Engineer: The target is an HTH gntR-type domain-containing protein from Protofrankia: MEEPGAPASDRRHASHRVADQLEAAIDAGEYPPDRPLPSYRRIANDYGIAINTAQAAVRLLSARGRVHIRANSGAYVCNEPHASAPGEELREIQTDVARLRKQLNDVSTGLAEVERRVDEAMNHLTSEDK

The starting minibinder is: SSVEEDIALLRKMIARAADMVKDARDSLNEMVANGSSREEIGAEQGRRIAAIKALLAQIEEILSKYDNQ

Backbone model:
């Protein structure tokens, strides 16, 4: 059971930790291919976490290409734990776009700083002439 | 085109955009170091930033085909 009032960052770290532990269990063969993972409630009980955190952990496994979530049927271990799924590749691409937009903003900020420094120097010269 | 074909295209476009961002930063630093005028710096960097924004918009349009949220 998750403690009341836990910050969102603590739940994120817990979901990543549990996702890592579940992935290790998959690698160890504890969940054969084509069999469903335990329910979110069972995972939450087994790992001492909130049900929403268990759901987030399973979503992380899906994003990593380790499980496939089926509507109405639960999550199933993927047969080939190797290459990124197309969904994971698209999310990696979205992350790269966000990084490039940040880098572009840094260039824009540098340009604005150059312009500001030139404007300050010109104002200084004008003020001193009086 | 298939999702795999779009991913391959997106990877190429991202690599090009990354090169353009690097070139824009290098150009800004070089123009400042060379003493280029404010007007010259603004015009050149404005052109580079607009081109990068246009390429990123094209990338985002292709990605929107796969947006489930």
């Amino acid at each position: 059971m998750e403690e009341p009032g836990a910050p969102a960052s603590d739940r994120r770290h817990a979901s990543h930790r549990v996702a890592d532990q579940l992935e290790a269990a998959i690698d160890a063969g504890e969940y054969p291919p084509d069999r469903p993972l335990p329910s979110y409630r069972r995972i939450a009980n087994d790992y001492g976490i909130a049900i929403n955190t268990a759901q987030a952990a399973v979503r992380l496994l899906s994003a990593r290409g380790r499980v496939h979530i089926r509507a109405n049927s639960g999550a199933y271990v993927c047969n080939e734990p190797h290459a990124s799924a197309p969904g994971e590749e698209l999310r990696e691409i979205q992350t790269d776009v966000a990084r490039l937009r940040k880098q572009l903003n840094d260039v824009s900020t540098g340009l604005a700083e150059v312009e500001r420094r030139v404007d300050e120097a010109m104002n200084h010269l004008t003020s001193e002439d009086k | 085109s298939s999702v795999e074909e779009d991913i391959a295209l997106l990877r190429k476009m991202i690599a090009r955009a990354a090169d353009m961002v690097k070139d824009a930063r290098d150009s800004l630093n070089e123009m400042v170091a060379n003493g280029s005028s404010r007007e010259e710096i603004g015009a050149e960097q404005g052109r580079r930033i607009a081109a990068i924004k246009a390429l990123l918009a094209q990338i985002e349009e292709i990605l929107s085909k796969y947006d489930n949220q």

Analyst: All structures and binding outcomes here are computed predictions, not measurements.

Engineer: Is E4A/R11H/A18L/I59Q likely to make the binder stickier?

Analyst: No, likely far less sticky, with no reliable pose. Binder Arg11 originally forms salt bridges with target Glu89, Glu92 and Asp96, while the other three positions only graze the target. Shorter, mostly neutral histidine probably cannot replace those bridges, though its effect isn't isolated.

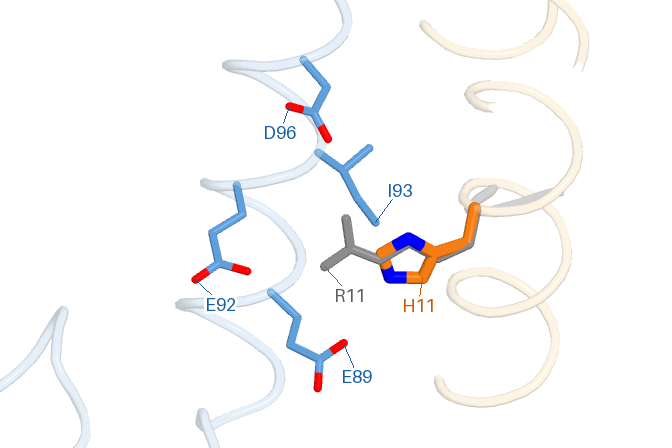
R11H near target Glu89, Glu92 and Asp96, with the old side chain gray, the new one orange and target residues blue. Throughout, dashed lines are the polar contacts of just the one model drawn; the description keeps to bonds found in a majority of the models.

Engineer: Could R38N cost the binder some grip?

Analyst: Yes, the predicted grip loosens. Binder Arg38 rests against target Glu115 and Val118 and pairs with Asp119. The new pose is uncertain, but asparagine plausibly lacks the reach and charge for this acidic patch.

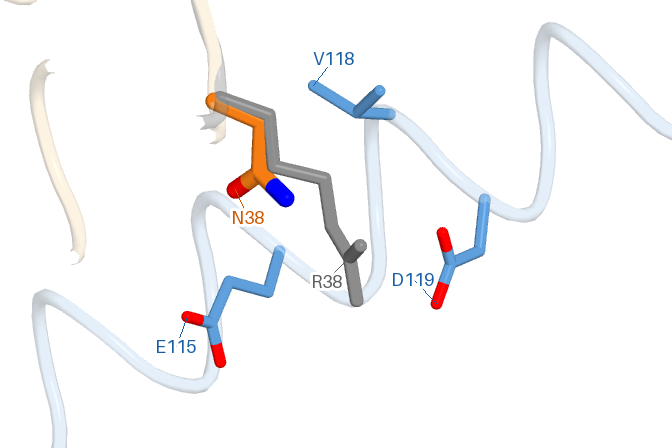
R38N beside target Glu115, Val118 and Asp119.

Engineer: Would you expect A24N/I49S to loosen the hold?

Analyst: No, the predicted hold is about unchanged, so the starting design stays. Binder Ile49 covers target Leu104, Val107 and Ser108, whereas Ser49 only brushes Leu104, and position 24 remains marginal. New packing by binder Arg25 and Ile59 may offset losses here and elsewhere.

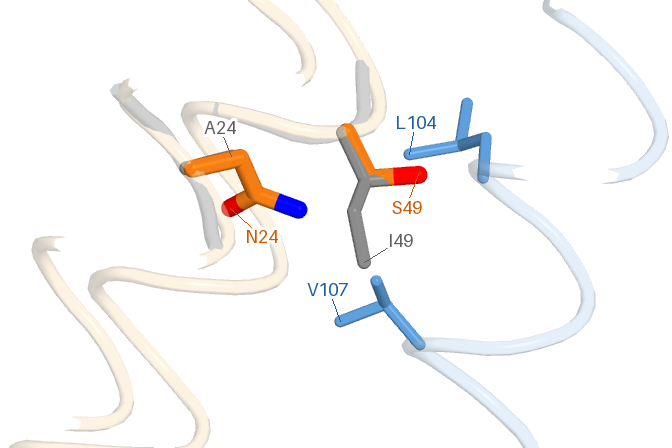
A24N/I49S near target Leu104 and Val107.

Engineer: What does R38K/I52V do to affinity?

Analyst: It raises predicted affinity, making this the best design so far. Binder Lys38 keeps the bridge to target Asp119, and Val52 still meets target Leu104. Binder Ile14 gains target Val97 and Leu100, while binder Ile7 loses Ile93. The helices may fit together better, but neither edit can be credited alone.

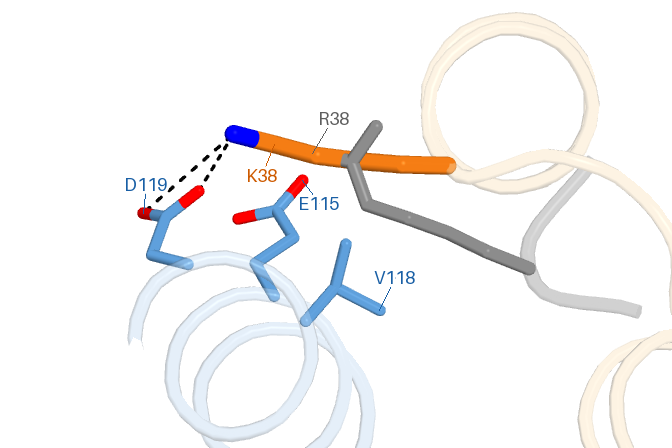
R38K beside target Glu115, Val118 and Asp119.

Engineer: If we introduce A24L/L28A/I41L/A57V, should the binder improve?

Analyst: No, expect a large decline. Binder Leu24 and Leu41 reach target Val107 and Leu111 respectively, but Ala28 gives up leucine's contacts with target Gly110 and Leu111. The added packing apparently cannot make up for this and other losses along the helices.

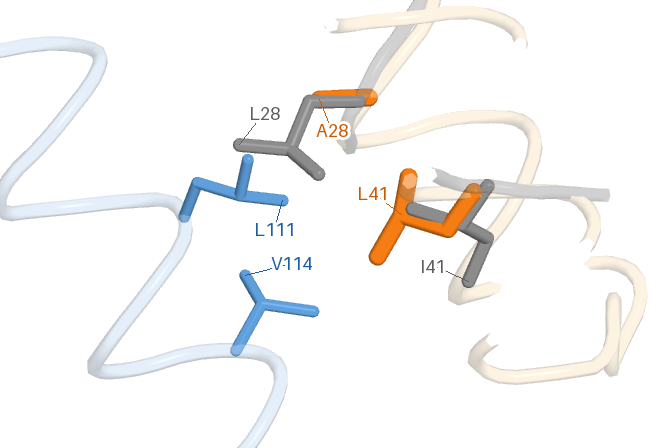
L28A/I41L near target Leu111 and Val114.

Engineer: Is I7L/Q45E/L56K/E60D likely to make it stickier?

Analyst: No, likely less sticky. The binder adopts a different pose, with position 7 moving from around target Pro86 to Asp96. Binder positions 56 and 60 lose their contacts with target Arg101, and Glu45 lands near target Asp119, where like charges may repel.

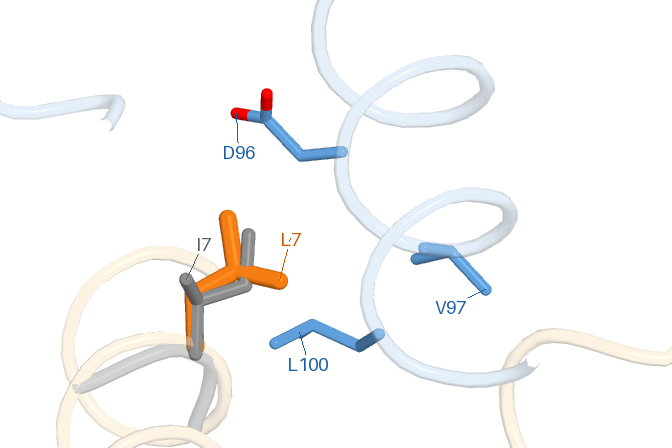
I7L with target Asp96, Val97 and Leu100.

Engineer: Could A17L/V21T/I41F/K53Q cost some grip?

Analyst: Yes, the predicted grip loosens greatly. Beforehand, binder Val21 meets target Gln103, and Lys53 meets target Leu104. Larger side chains at the lightly touching positions 17 and 41 might crowd the interface, but without a dependable pose the cause stays open.

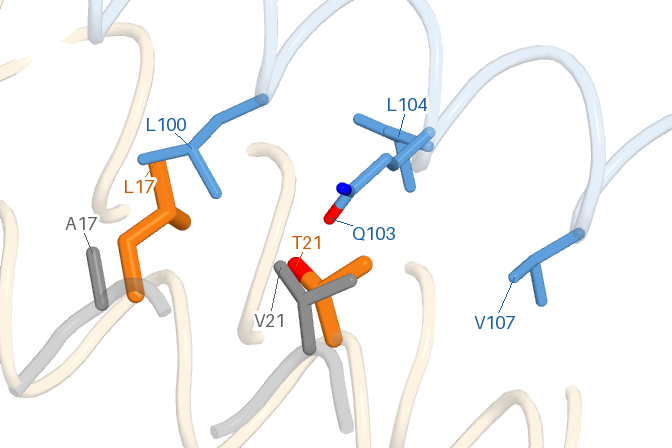
A17L/V21T near target Leu100, Gln103, Leu104 and Val107.

Engineer: Would you expect K53D to loosen the hold?

Analyst: No, it tightens the predicted hold and joins the best design so far. Binder Lys53 lies against target Leu104, while Asp53 instead forms a salt bridge with target Arg101. Replacing a positive charge with a negative one near that arginine probably explains the gain.

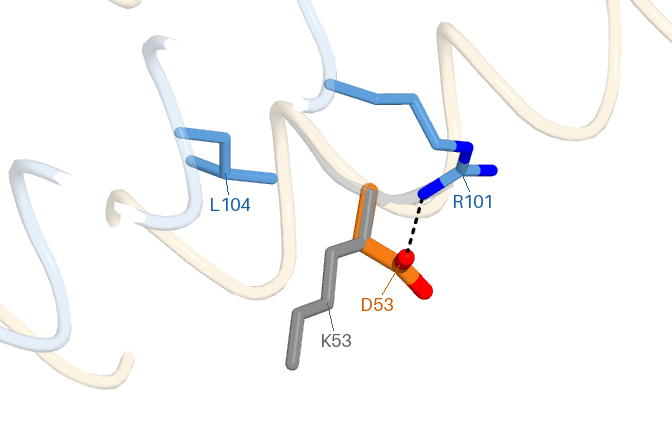
K53D beside target Arg101 and Leu104.

Engineer: What does A18M do to affinity?

Analyst: It sharply reduces predicted affinity. Binder Ala18 hardly reaches target Leu100, and methionine packs against it. That looks like a good hydrophobic match, so the contacts don't explain the decline.

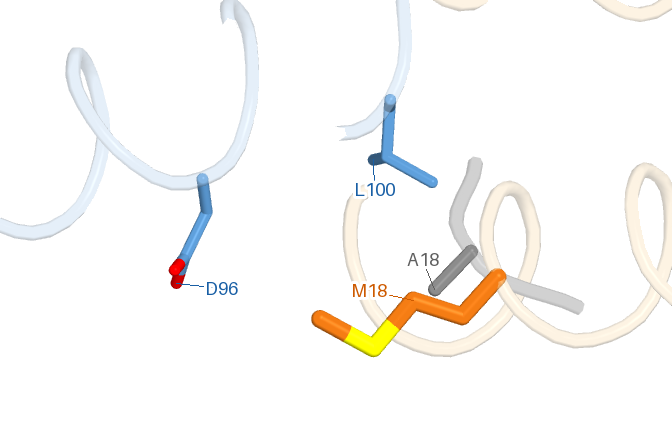
A18M near target Asp96 and Leu100.

Engineer: Should we expect an improvement from D53L?

Analyst: No, expect a large decline. Leucine touches target Leu104 but forfeits the bridge to Arg101, and binder Ile49 loses target Val107. With both lysine and leucine trailing aspartate, charge pairing seems more valuable here than packing.

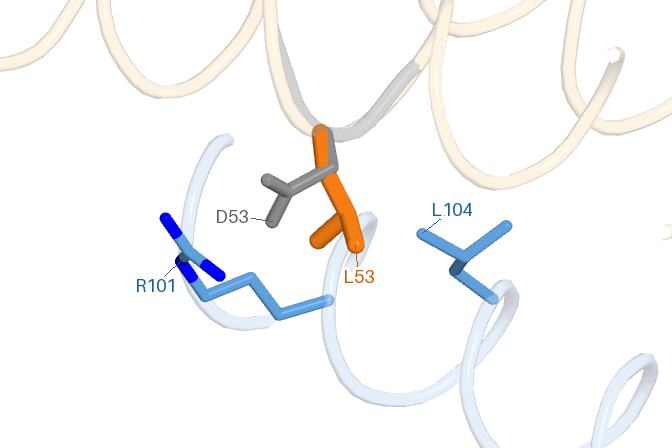
D53L beside target Arg101 and Leu104.

Engineer: Is I49V/V52K likely to make it stickier?

Analyst: No, likely much less sticky. Both binder positions leave target Leu104 for a new pose near Glu115, with which binder Lys52 forms a salt bridge. A charge is probably hard to bury in the original hydrophobic site.

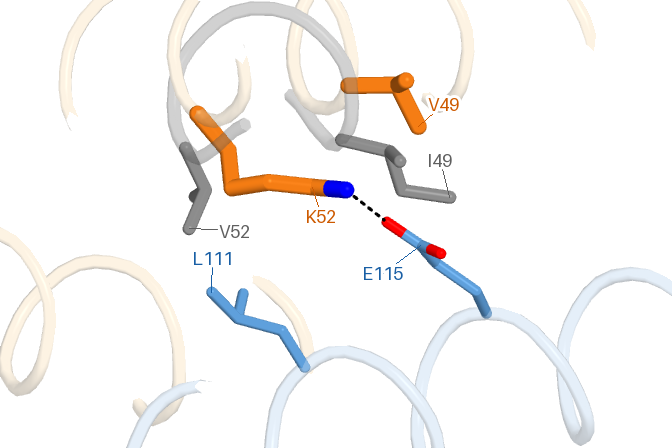
I49V/V52K with target Leu111 and Glu115.

Engineer: Could I7L/A18K/L56I/I59V cost some grip?

Analyst: Yes, the modelled grip loosens greatly, and no trustworthy pose emerges. Beforehand, binder Ile7 meets target Pro86, Glu89 and Leu90, while binder Leu56 and Ile59 cover target Val97, Leu100 and Arg101. Altered side-chain shapes could spoil that fit, as could lysine near Leu100.

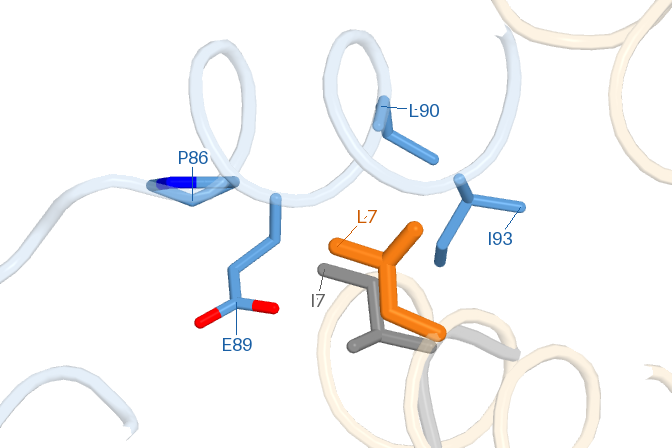
I7L near target Pro86, Glu89, Leu90 and Ile93.

Engineer: Would you expect I14V/V21I/D23E/A57G to loosen the hold?

Analyst: No, the predicted hold tightens, and this candidate becomes the best design so far. Binder Ile21 keeps target Gln103 and adds Leu100, while the smaller Val14 only skims its former partners. Binder Glu23 makes no lasting contact, and Gly57 remains marginal. Redistributed hydrophobic bulk may help, but no edit is isolated.

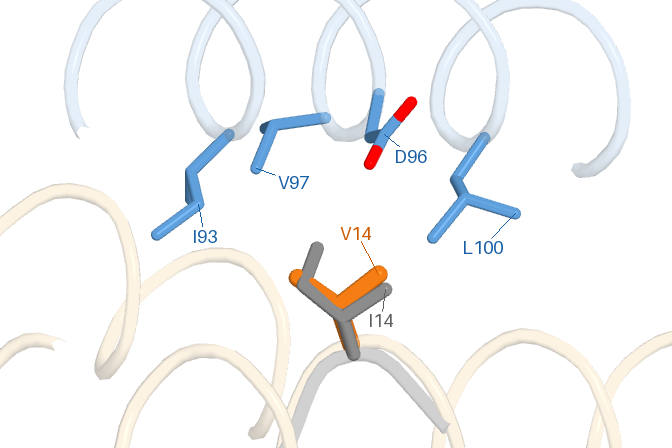
I14V beside target Ile93, Asp96, Val97 and Leu100.

Engineer: What does R11E/R25N/V32L/E60R do to affinity?

Analyst: It greatly reduces predicted affinity, leaving the pose unresolved. Two edits reverse paired charges: binder Arg11 faces target Glu89, Glu92 and Asp96, and binder Glu60 faces target Arg101. Repulsion at both sites is a plausible cause.

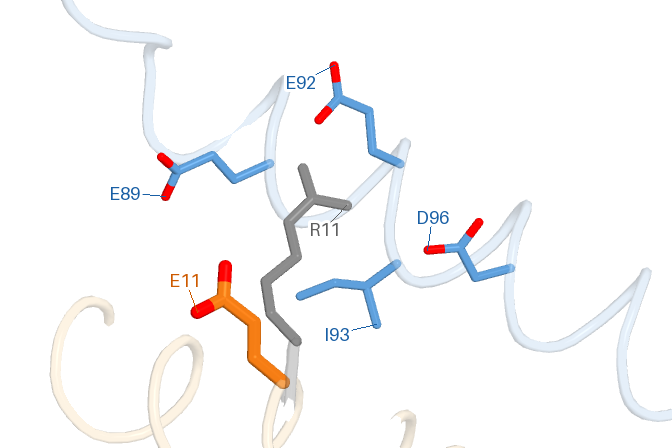
R11E near target Glu89, Glu92 and Asp96.

Engineer: If we introduce E4D/L28Y, should the binder improve?

Analyst: No, expect a decline. Binder position 4 still only grazes target Pro86. Tyr28 keeps target Leu111 but loses Gly110, and binder Val32 and Lys38 lose target Val114 and Val118 respectively. The bulky ring may prop this end apart.

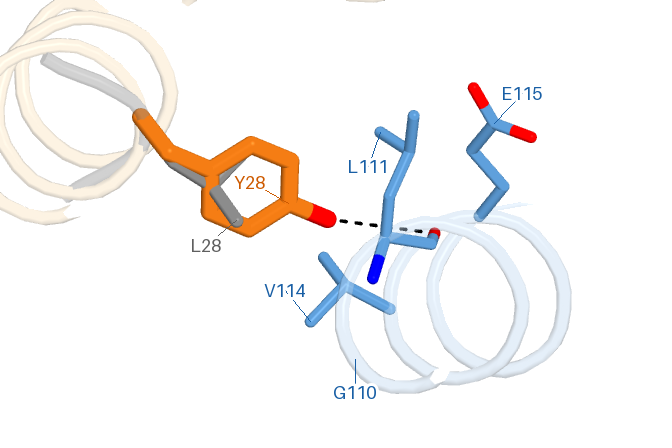
L28Y beside target Gly110, Leu111 and Val114.

Engineer: Is R11N/L28D/Q45V/L63S likely to make it stickier?

Analyst: No, likely less sticky. Binder Asn11 retains target Ile93 but none of the salt bridges, and Val45 still meets target Leu111. Binder Asp28 and Ser63 lose the leucines' packing on target Gly110, Leu111, Ile93 and Gln94. Lost charge pairing and hydrophobic cover probably both contribute.

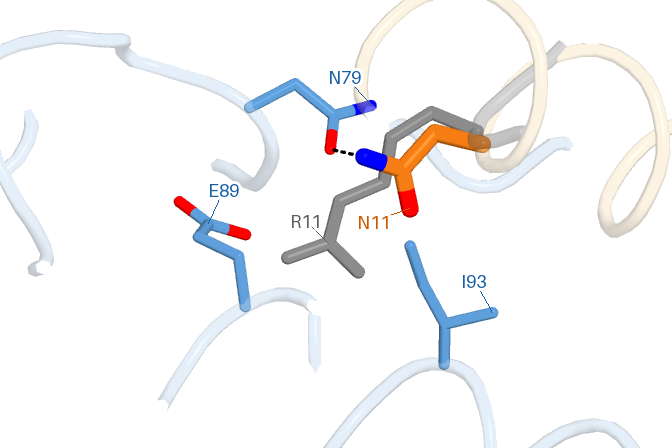
R11N with target Asn79, Glu89 and Ile93.

Engineer: Could Q45R/L56N cost some grip?

Analyst: Yes, the predicted grip loosens severely, with no convincing pose. Binder Gln45 previously lies against target Leu111, and Leu56 against target Leu100 and Arg101. A charge and a short polar group probably suit those leucines poorly.

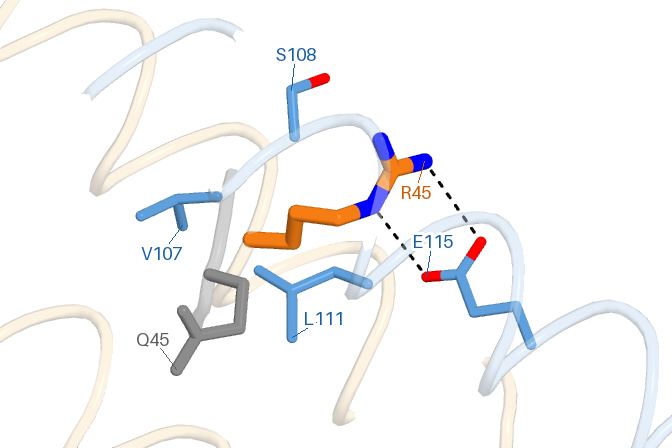
Q45R near target Val107, Ser108, Leu111 and Glu115.

Engineer: Which candidate is best overall?

Analyst: The one carrying I14V/V21I/D23E/R38K/I52V/K53D/A57G, predicted to bind far better than the start: SSVEEDIALLRKMVARAADMIKEARDSLNEMVANGSSKEEIGAEQGRRIAAVDALLGQIEEILSKYDNQ

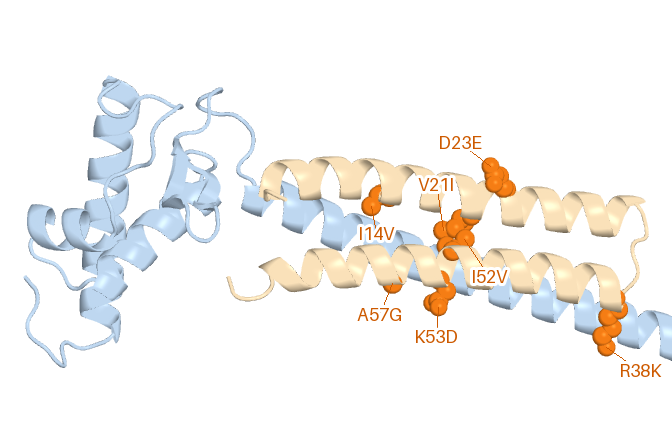
The final complex, with the target pale blue, the binder pale orange and side chains that differ from the start as orange spheres.

Engineer: What does this target want from a binder?

Analyst: The predictions favor two helices covering the target's hydrophobic stripe from Leu90 to Val114. Binder positions 7, 10, 21, 28, 32, 49, 52, 56, 59 and 63 supply aliphatic side chains, although 49 tolerates serine alongside A24N. Matching charges flank the stripe: arginine at 11 for target Glu89, Glu92 and Asp96, a long positive side chain at 38 for target Asp119, and acids at 53 and 60 for target Arg101.

They disfavor removing or reversing those charges and enlarging binder Ala18. Candidates that replace binder Leu28 or put polar groups at 52 or 56 also fare worse, though that evidence comes from combined edits.